The target is a bacterial peptidase S24/S26A/S26B/S26C domain-containing protein.

Target sequence: MHTYSASYYASTREVHEGVMLTLPMFIESVKCGFPSPADGHQEQLELDEYLIRNPNATFLLRASGESMIGVGIYDGDLLVVDRAEQAVAGRIVIVRIYDEFTCKRLIRYNDAWWLKAENPTFKAFPIPEDAEIFGVVTRNIHDLLKA

Starting antibody Fv: VH: QVQLQQSGPGLVKPSGTLSLTCAVSGASVSSLYEWSWVRQSPGRGLEWIGGIELGGTTYYSPSLKSRVTMSVDQPKNQFSLHLTSVTAADTAVYYCARFAFSSAYWGQGTLVTVSS VL: DIQLTQSPSSLSVSVGDRVTITCRASQAVYNWLAWYQQKPGKAPKLLLYAANNLASGVPSRFSGSGSGTDFTLTISSLQPEDFATYYCQHRNYLLFFGGGTKVEIK

Here is the predicted structure of the unmutated complex.
Amino acid sequence: MHTYSASYYASTREVHEGVMLTLPMFIESVKCGFPSPADGHQEQLELDEYLIRNPNATFLLRASGESMIGVGIYDGDLLVVDRAEQAVAGRIVIVRIYDEFTCKRLIRYNDAWWLKAENPTFKAFPIPEDAEIFGVVTRNIHDLLKA
Amino acid sequence: QVQLQQSGPGLVKPSGTLSLTCAVSGASVSSLYEWSWVRQSPGRGLEWIGGIELGGTTYYSPSLKSRVTMSVDQPKNQFSLHLTSVTAADTAVYYCARFAFSSAYWGQGTLVTVSS
Amino acid sequence: DIQLTQSPSSLSVSVGDRVTITCRASQAVYNWLAWYQQKPGKAPKLLLYAANNLASGVPSRFSGSGSGTDFTLTISSLQPEDFATYYCQHRNYLLFFGGGTKVEIK
């Protein structure tokens, strides 16, 4: 079995109401590598509503290891995990395996359910009997201020 | 190899608190696994009550959430159910359980009767 | 909240009959639905997981189909030990059960 441990939190809190964080969002895209237009139209964005579809089913986990670097998930990233989202084949999921959370892509192969790393040095494996699909990774947050 | 052994009183007075405990062997309750309670009354079938995992995170059925609490006793390798303000409608067989990807583990069941 | 509606609530059948039980979810649950068999005085026994996968030790006369919202448990040729109550269960996040289907001797 080829697994990487995802970081996990000892507890979470159910949040029914929170502080509404509303930020301006420019409508026009920024071009990387060239100057962007100085002005653009803005919309107000409620950041929690944009990022979190199912607040009562959403949890945060910290990624650990390098098994998912092929999809832009790096060691130390904060993962937004939604337990109410459908874990359909092709989605990135968190699975409980042997007292650990692990982050993998869910695939259907040979009439079984398999877990695949997004790093070619790791082999896919079938979901173990005692495992549990915890939830779907909907976002990752990578801190670009870190080395 | 996971085995679940239930204990607790089978008779509770109306308006009292139903309390049950499940002893786990073959696994640690302090693991990441979710440990569940399910009940079954005549005519209503199986009803998921909720679950608890490491760190005390709980998942409760919305219909029971206001009356249910769950806890983990790590030294005894046990998890517990508490249901408050019980009525005759809470008379049921109560099961502890763990639901895994391709398996399910159940306790032996405890009939709890709510009666004066 | 996801509600699981089983039909029929009961049926009377004979040994050798083909039995079909349905479970409908109020919202899509993809493949994460389990089926259980329960005999009087016993804890439920897992029959099927992920809609159509047989649990260990379950006879091949049991099969499952469906995805999304509509699921079916089939017993191809009922045996005497198959008279029981059958439940579906959503296996993702909130683990709700269907109302059950009692399979009785005709």

Nothing here is measured: every structure and every effect on binding is a computed prediction.

The first variant changes L:Asn53 to Gly, L:Asn92 to Glu and L:Tyr93 to His (H: and L: mark the heavy and light chains, each numbered sequentially; target residues have no prefix). L:Asn53 grazes Asp111 and Trp113, L:Asn92 hydrogen-bonds to the Arg83 backbone, and L:Tyr93 rests against Ala57 and Arg83. These mutations likely make the binder much looser than the starting design, which remains the running best. No reliable pose emerges, so lost contacts around Arg83 are only a possible cause.

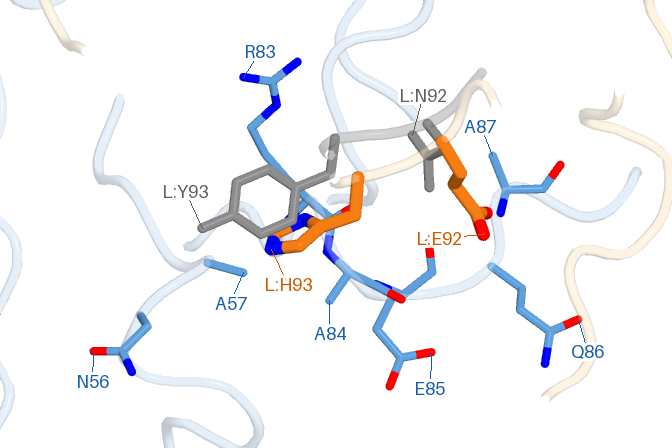
L:Tyr93 to His and L:Asn92 to Glu, overlaid on the earlier pose near Ala57 and Arg83, with old side chains gray, new ones orange and target residues blue. Dashes in these pictures mark polar contacts in a single prediction; the description keeps to bonds found in a majority of the models.

Next come H:Leu32 to Lys, L:Asn92 to Asp and L:Tyr93 to Leu. H:Leu32 lies against the target's Asp99, Glu100 and Phe101 and bonds to Arg96 through its backbone, while both light-chain residues meet Arg83. Predicted affinity for this variant drops sharply. The binder cannot be placed with confidence, and the harm could come from either chain.

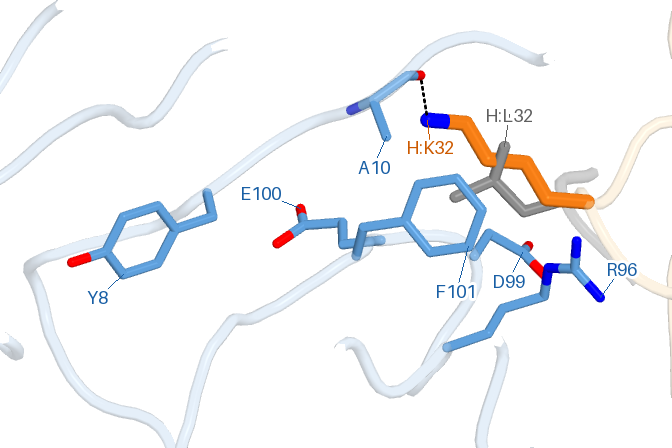
H:Leu32 to Lys beside the target's Arg96, Asp99, Glu100 and Phe101.

Another variant combines H:Leu32 to Ser, L:Asn31 to Trp and L:Asn92 to Lys. The original residues touch the patch around Asp99, Trp113 and the Arg83 backbone, respectively. Introducing these mutations greatly decreases modelled affinity and leaves the pose uncertain. Acidic and basic replacements for L:Asn92 have now fared alike, which may indicate a preference for the neutral amide, although it never changes alone.

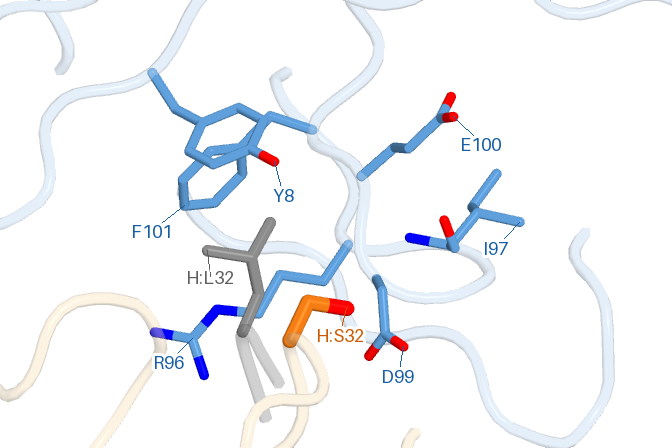
H:Leu32 to Ser, overlaid on the earlier pose near the target's Arg96, Asp99 and Phe101.

H:Ser31 to Thr, H:Thr57 to Ser and H:Phe101 to Val follow. H:Ser31 hydrogen-bonds to Asp99, and H:Thr57 brushes Thr12 and Phe59. H:Phe101, in CDR-H3, sits against Trp113 and Ile127 and pairs its backbone with that of Ala131. The combination is predicted to impair binding severely. There is no dependable pose to inspect, but valine plausibly cannot cover the hydrophobic surface that the ring does.

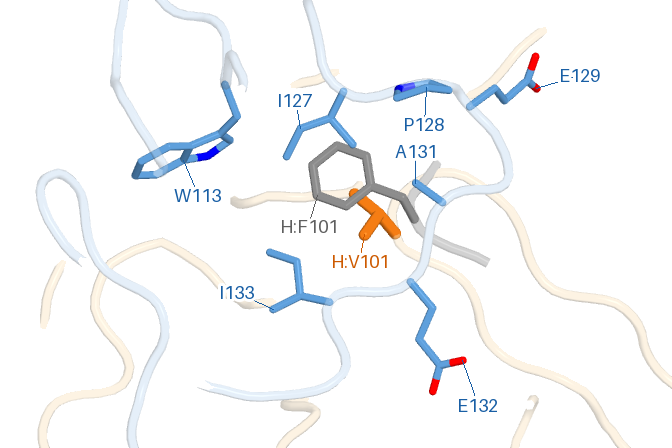
H:Phe101 to Val among Trp113, Ile127 and Ala131.

H:Tyr33 to Phe removes a hydroxyl from a CDR-H1 residue that only skims Arg96, Tyr98, Asp99 and Asp130. The bottom line is improved predicted binding, and this variant becomes the running best. The new ring lightly touches Arg96 and Glu132, and H:Tyr59 now leans on Arg83. These contacts explain little, though the mutation may spare the cost of partly burying a hydroxyl with no good partner.

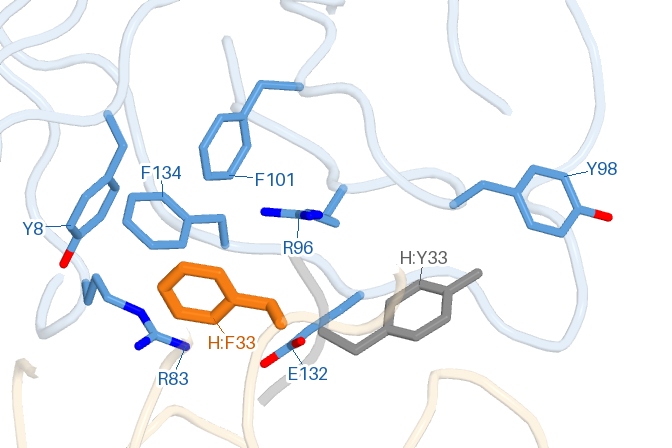
H:Tyr33 to Phe near Arg96, Tyr98 and Glu132.

On that background, H:Leu54 to Ile accompanies H:Ser102 to Ile. H:Leu54 has no lasting target contact, while H:Ser102 bonds backbone to backbone with Glu129. The pair is expected to make a looser binder than the running best. H:Ile102 lies against Ile127, Pro128 and Glu129. New bonds form elsewhere, but the backbone pairing of H:Phe101 and position 102 with Glu129 disappears, as does the bond from H:Ser103 to Asp130. A bulky, branched side chain may shift the loop out of register.

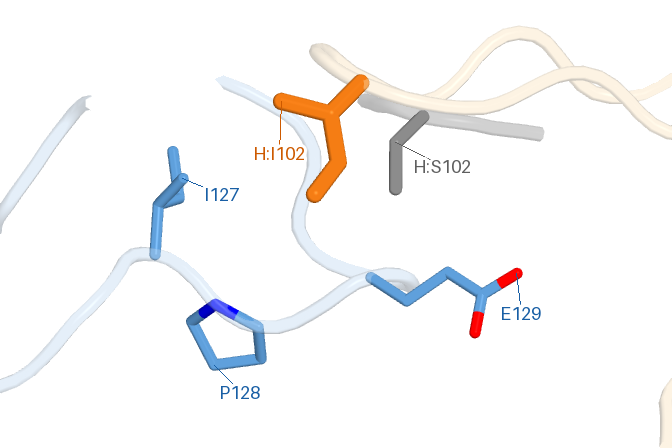
H:Ser102 to Ile alongside Ile127, Pro128 and Glu129.

The next variant carries H:Leu54 to Phe, H:Ala100 to Gly and L:Arg91 to Lys. Of the old residues, only H:Ala100 steadily touches the target, at Asp130. Predicted affinity goes up, and all three mutations are carried forward. L:Lys91 forms a salt bridge with Glu132 despite lying near the positive Arg83. H:Gly100 makes only faint contact, and H:Phe54 none that persists. Nearby, H:Phe33 reaches Asp130 and H:Ser103 bonds to the Glu129 backbone. The salt bridge is an appealing explanation, but glycine could also help the loop settle.

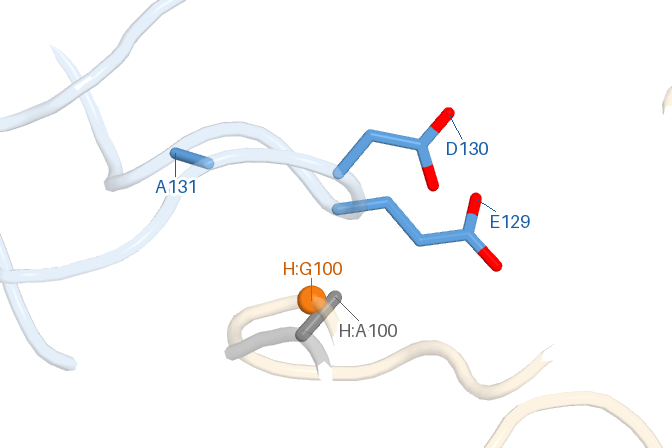
H:Ala100 to Gly next to Glu129, Asp130 and Ala131.

H:Glu34 to Lys, H:Ser103 to Gly and L:Tyr93 to Ser are then made together. H:Glu34 sits near the like-charged Glu132, H:Ser103 hydrogen-bonds to Glu129 and Asp130, and L:Tyr93 covers Ala57, Arg83 and Ala84. Introducing them greatly lowers computed affinity, and no credible pose results. The charge reversal looks sensible, but any benefit may be swamped by losing the serine hydroxyl and the tyrosine ring.

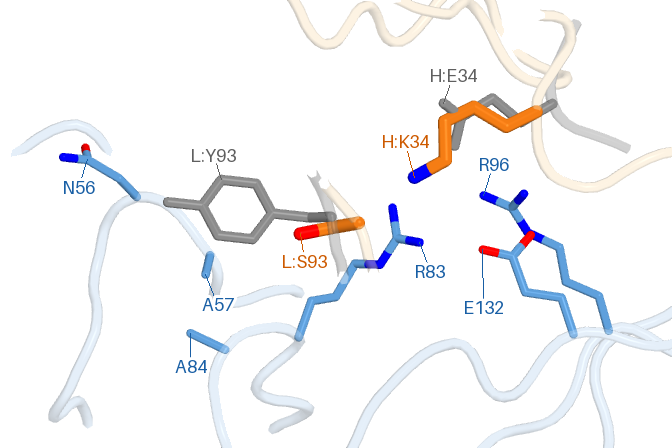
L:Tyr93 to Ser and H:Glu34 to Lys, overlaid on the earlier pose near Ala57, Arg83 and Glu132.

A further variant changes H:Leu32 to Pro, H:Tyr59 to Leu and H:Ser103 to Thr. H:Leu32 contacts the target's Arg96 and Asp99 through Phe101. H:Tyr59 meets Phe59 and bonds to Arg83, and H:Ser103 holds Glu129 and Asp130. In the model, these mutations impair binding. H:Thr103 keeps the serine's bonds, whereas H:Pro32 bonds to Arg96 through its backbone and trades Glu100 and Phe101 for Tyr98, and H:Leu59 scarcely reaches Arg83. The cost therefore seems likelier to lie with the proline or the new leucine.

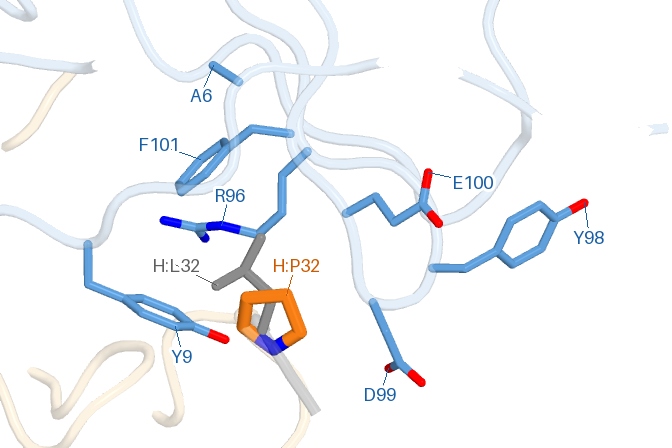
H:Leu32 to Pro near Arg96, Tyr98 and Asp99.

H:Ser102 to Thr is paired with L:Trp32 to Phe. The serine's backbone bonds to Glu129, while the tryptophan nestles among Ala87, Leu106, Trp113 and Ile133 and hydrogen-bonds to the Ala87 backbone. The bottom line is far poorer predicted binding, without a trustworthy pose. Phenylalanine is smaller and lacks the indole NH, so it may fit this site badly, though branching at H:102 is again a suspect.

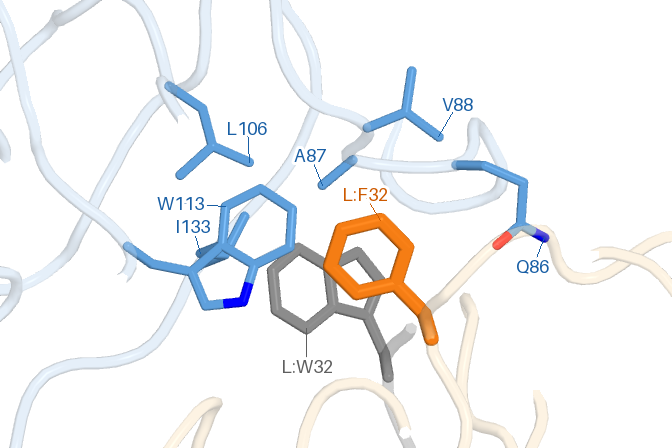
L:Trp32 to Phe among Ala87, Leu106, Trp113 and Ile133.

Next are H:Phe33 to His, H:Phe99 to Gln and L:Tyr30 to Lys. H:Phe33 touches Asp130, and H:Phe99 has no steady target partner. L:Tyr30 lies across Gln86, Ala87, Val88 and Trp113 and bonds to the Ala89 backbone. The set is predicted to make a much looser binder than the running best. Its placement is unresolved, but replacing these rings with more polar groups could cost both interface packing and internal support for the loops.

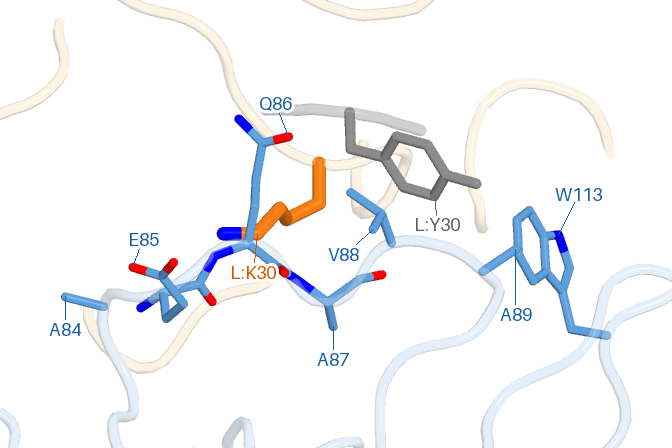
L:Tyr30 to Lys, overlaid on the earlier pose near Gln86, Val88 and Trp113.

H:Gly100 to Thr comes with H:Phe101 to Ile and L:Asn31 to Ser. The glycine grazes Glu129 through Ala131, H:Phe101 contacts Trp113 and Ile127 and pairs with the target backbone, and L:Asn31 touches Trp113. Predicted affinity falls steeply. H:Thr100 gains a bond to Asp130 and L:Ser31 still meets Trp113, but H:Ile101 shifts to Ala131, Glu132 and Ile133, and the loop loses its bonds to the Glu129 backbone. Together with the valine variant, this suggests that the ring helps anchor CDR-H3.

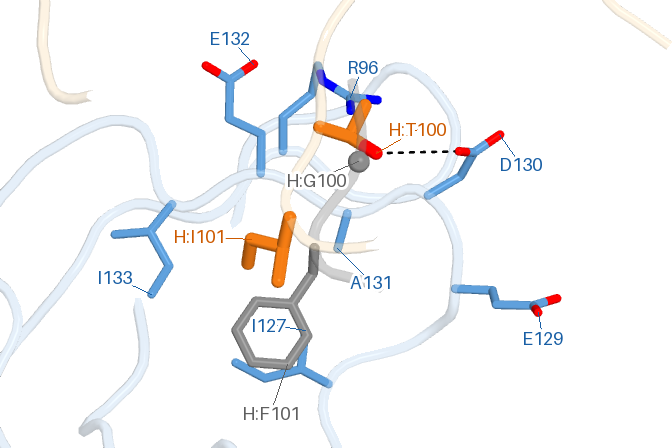
H:Phe101 to Ile and H:Gly100 to Thr near Ile127, Glu129, Asp130 and Ile133.

H:Glu34 to Ser is combined with H:Thr57 to Ile. The glutamate lies close to Glu132, and the threonine now just brushes Tyr8. Introducing the pair increases predicted affinity, giving a new running best. H:Ser34 lightly touches Arg96 and Glu132, and H:Ile57 packs against Phe59. Elsewhere, L:Asn52 bonds to Arg108, and H:Arg98 swaps its salt bridge with Asp130 for a bond to that residue's backbone. Relief of charge repulsion and added hydrophobic contact may both contribute.

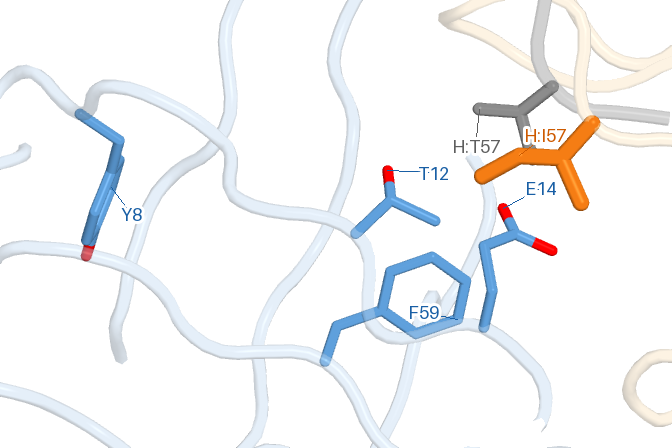
H:Thr57 to Ile near Tyr8, Thr12 and Phe59.

H:Ser34 to Tyr and L:Asn52 to Ser then alter the residue grazing Arg96 and Glu132 and the one bonded to Arg108. They probably make little difference to binding, as modelled, and are not kept. H:Tyr34 rests on Glu132 and its loop gains contact with Asp99, while L:Ser52 loses the hydrogen bond. The effects may cancel, or both may be small.

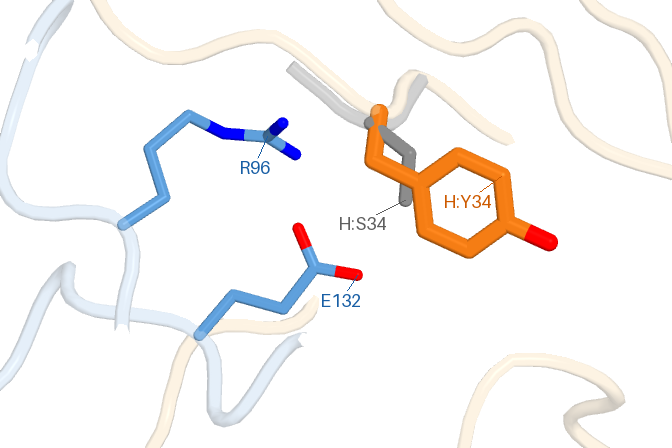
H:Ser34 to Tyr beside Arg96 and Glu132.

The best design overall carries H:Tyr33 to Phe, H:Glu34 to Ser, H:Leu54 to Phe, H:Thr57 to Ile, H:Ala100 to Gly and L:Arg91 to Lys. It has a confidently modelled interface and is predicted to bind far better than the start.

Final sequence: VH: QVQLQQSGPGLVKPSGTLSLTCAVSGASVSSLFSWSWVRQSPGRGLEWIGGIEFGGITYYSPSLKSRVTMSVDQPKNQFSLHLTSVTAADTAVYYCARFGFSSAYWGQGTLVTVSS VL: DIQLTQSPSSLSVSVGDRVTITCRASQAVYNWLAWYQQKPGKAPKLLLYAANNLASGVPSRFSGSGSGTDFTLTISSLQPEDFATYYCQHKNYLLFFGGGTKVEIK

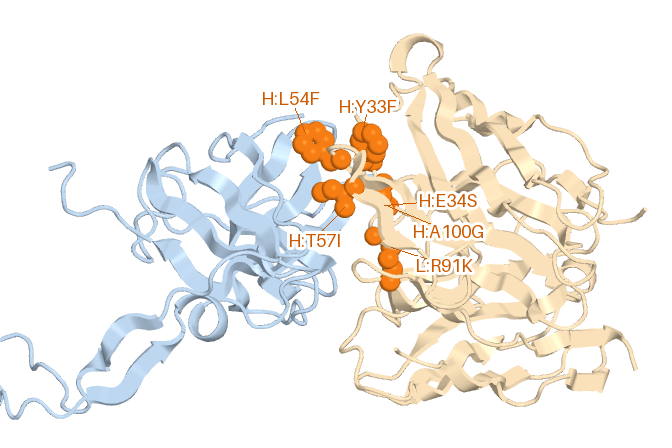
The final complex, with the target pale blue, the binder pale orange and the mutated side chains as orange spheres.

Against this target, the predictions favor aromatic residues at L:Tyr30, L:Trp32 and H:Phe101 around Trp113, with L:Tyr93 over Ala57 and Arg83. They also favor a CDR-H3 that hydrogen-bonds along Glu129 to Ala131, with small residues at H:100 and H:102 and a hydroxyl at H:103. Near Glu132 they prefer lysine at L:91 and a neutral residue at H:34, and further out, isoleucine at H:57 against Phe59. Phenylalanine at H:33 is the only preference shown by a lone mutation; the others are inferred from combinations. On that evidence, the predictions argue against shrinking the aromatic anchors, branching H:102, charging L:92 or leaving an acid facing Glu132.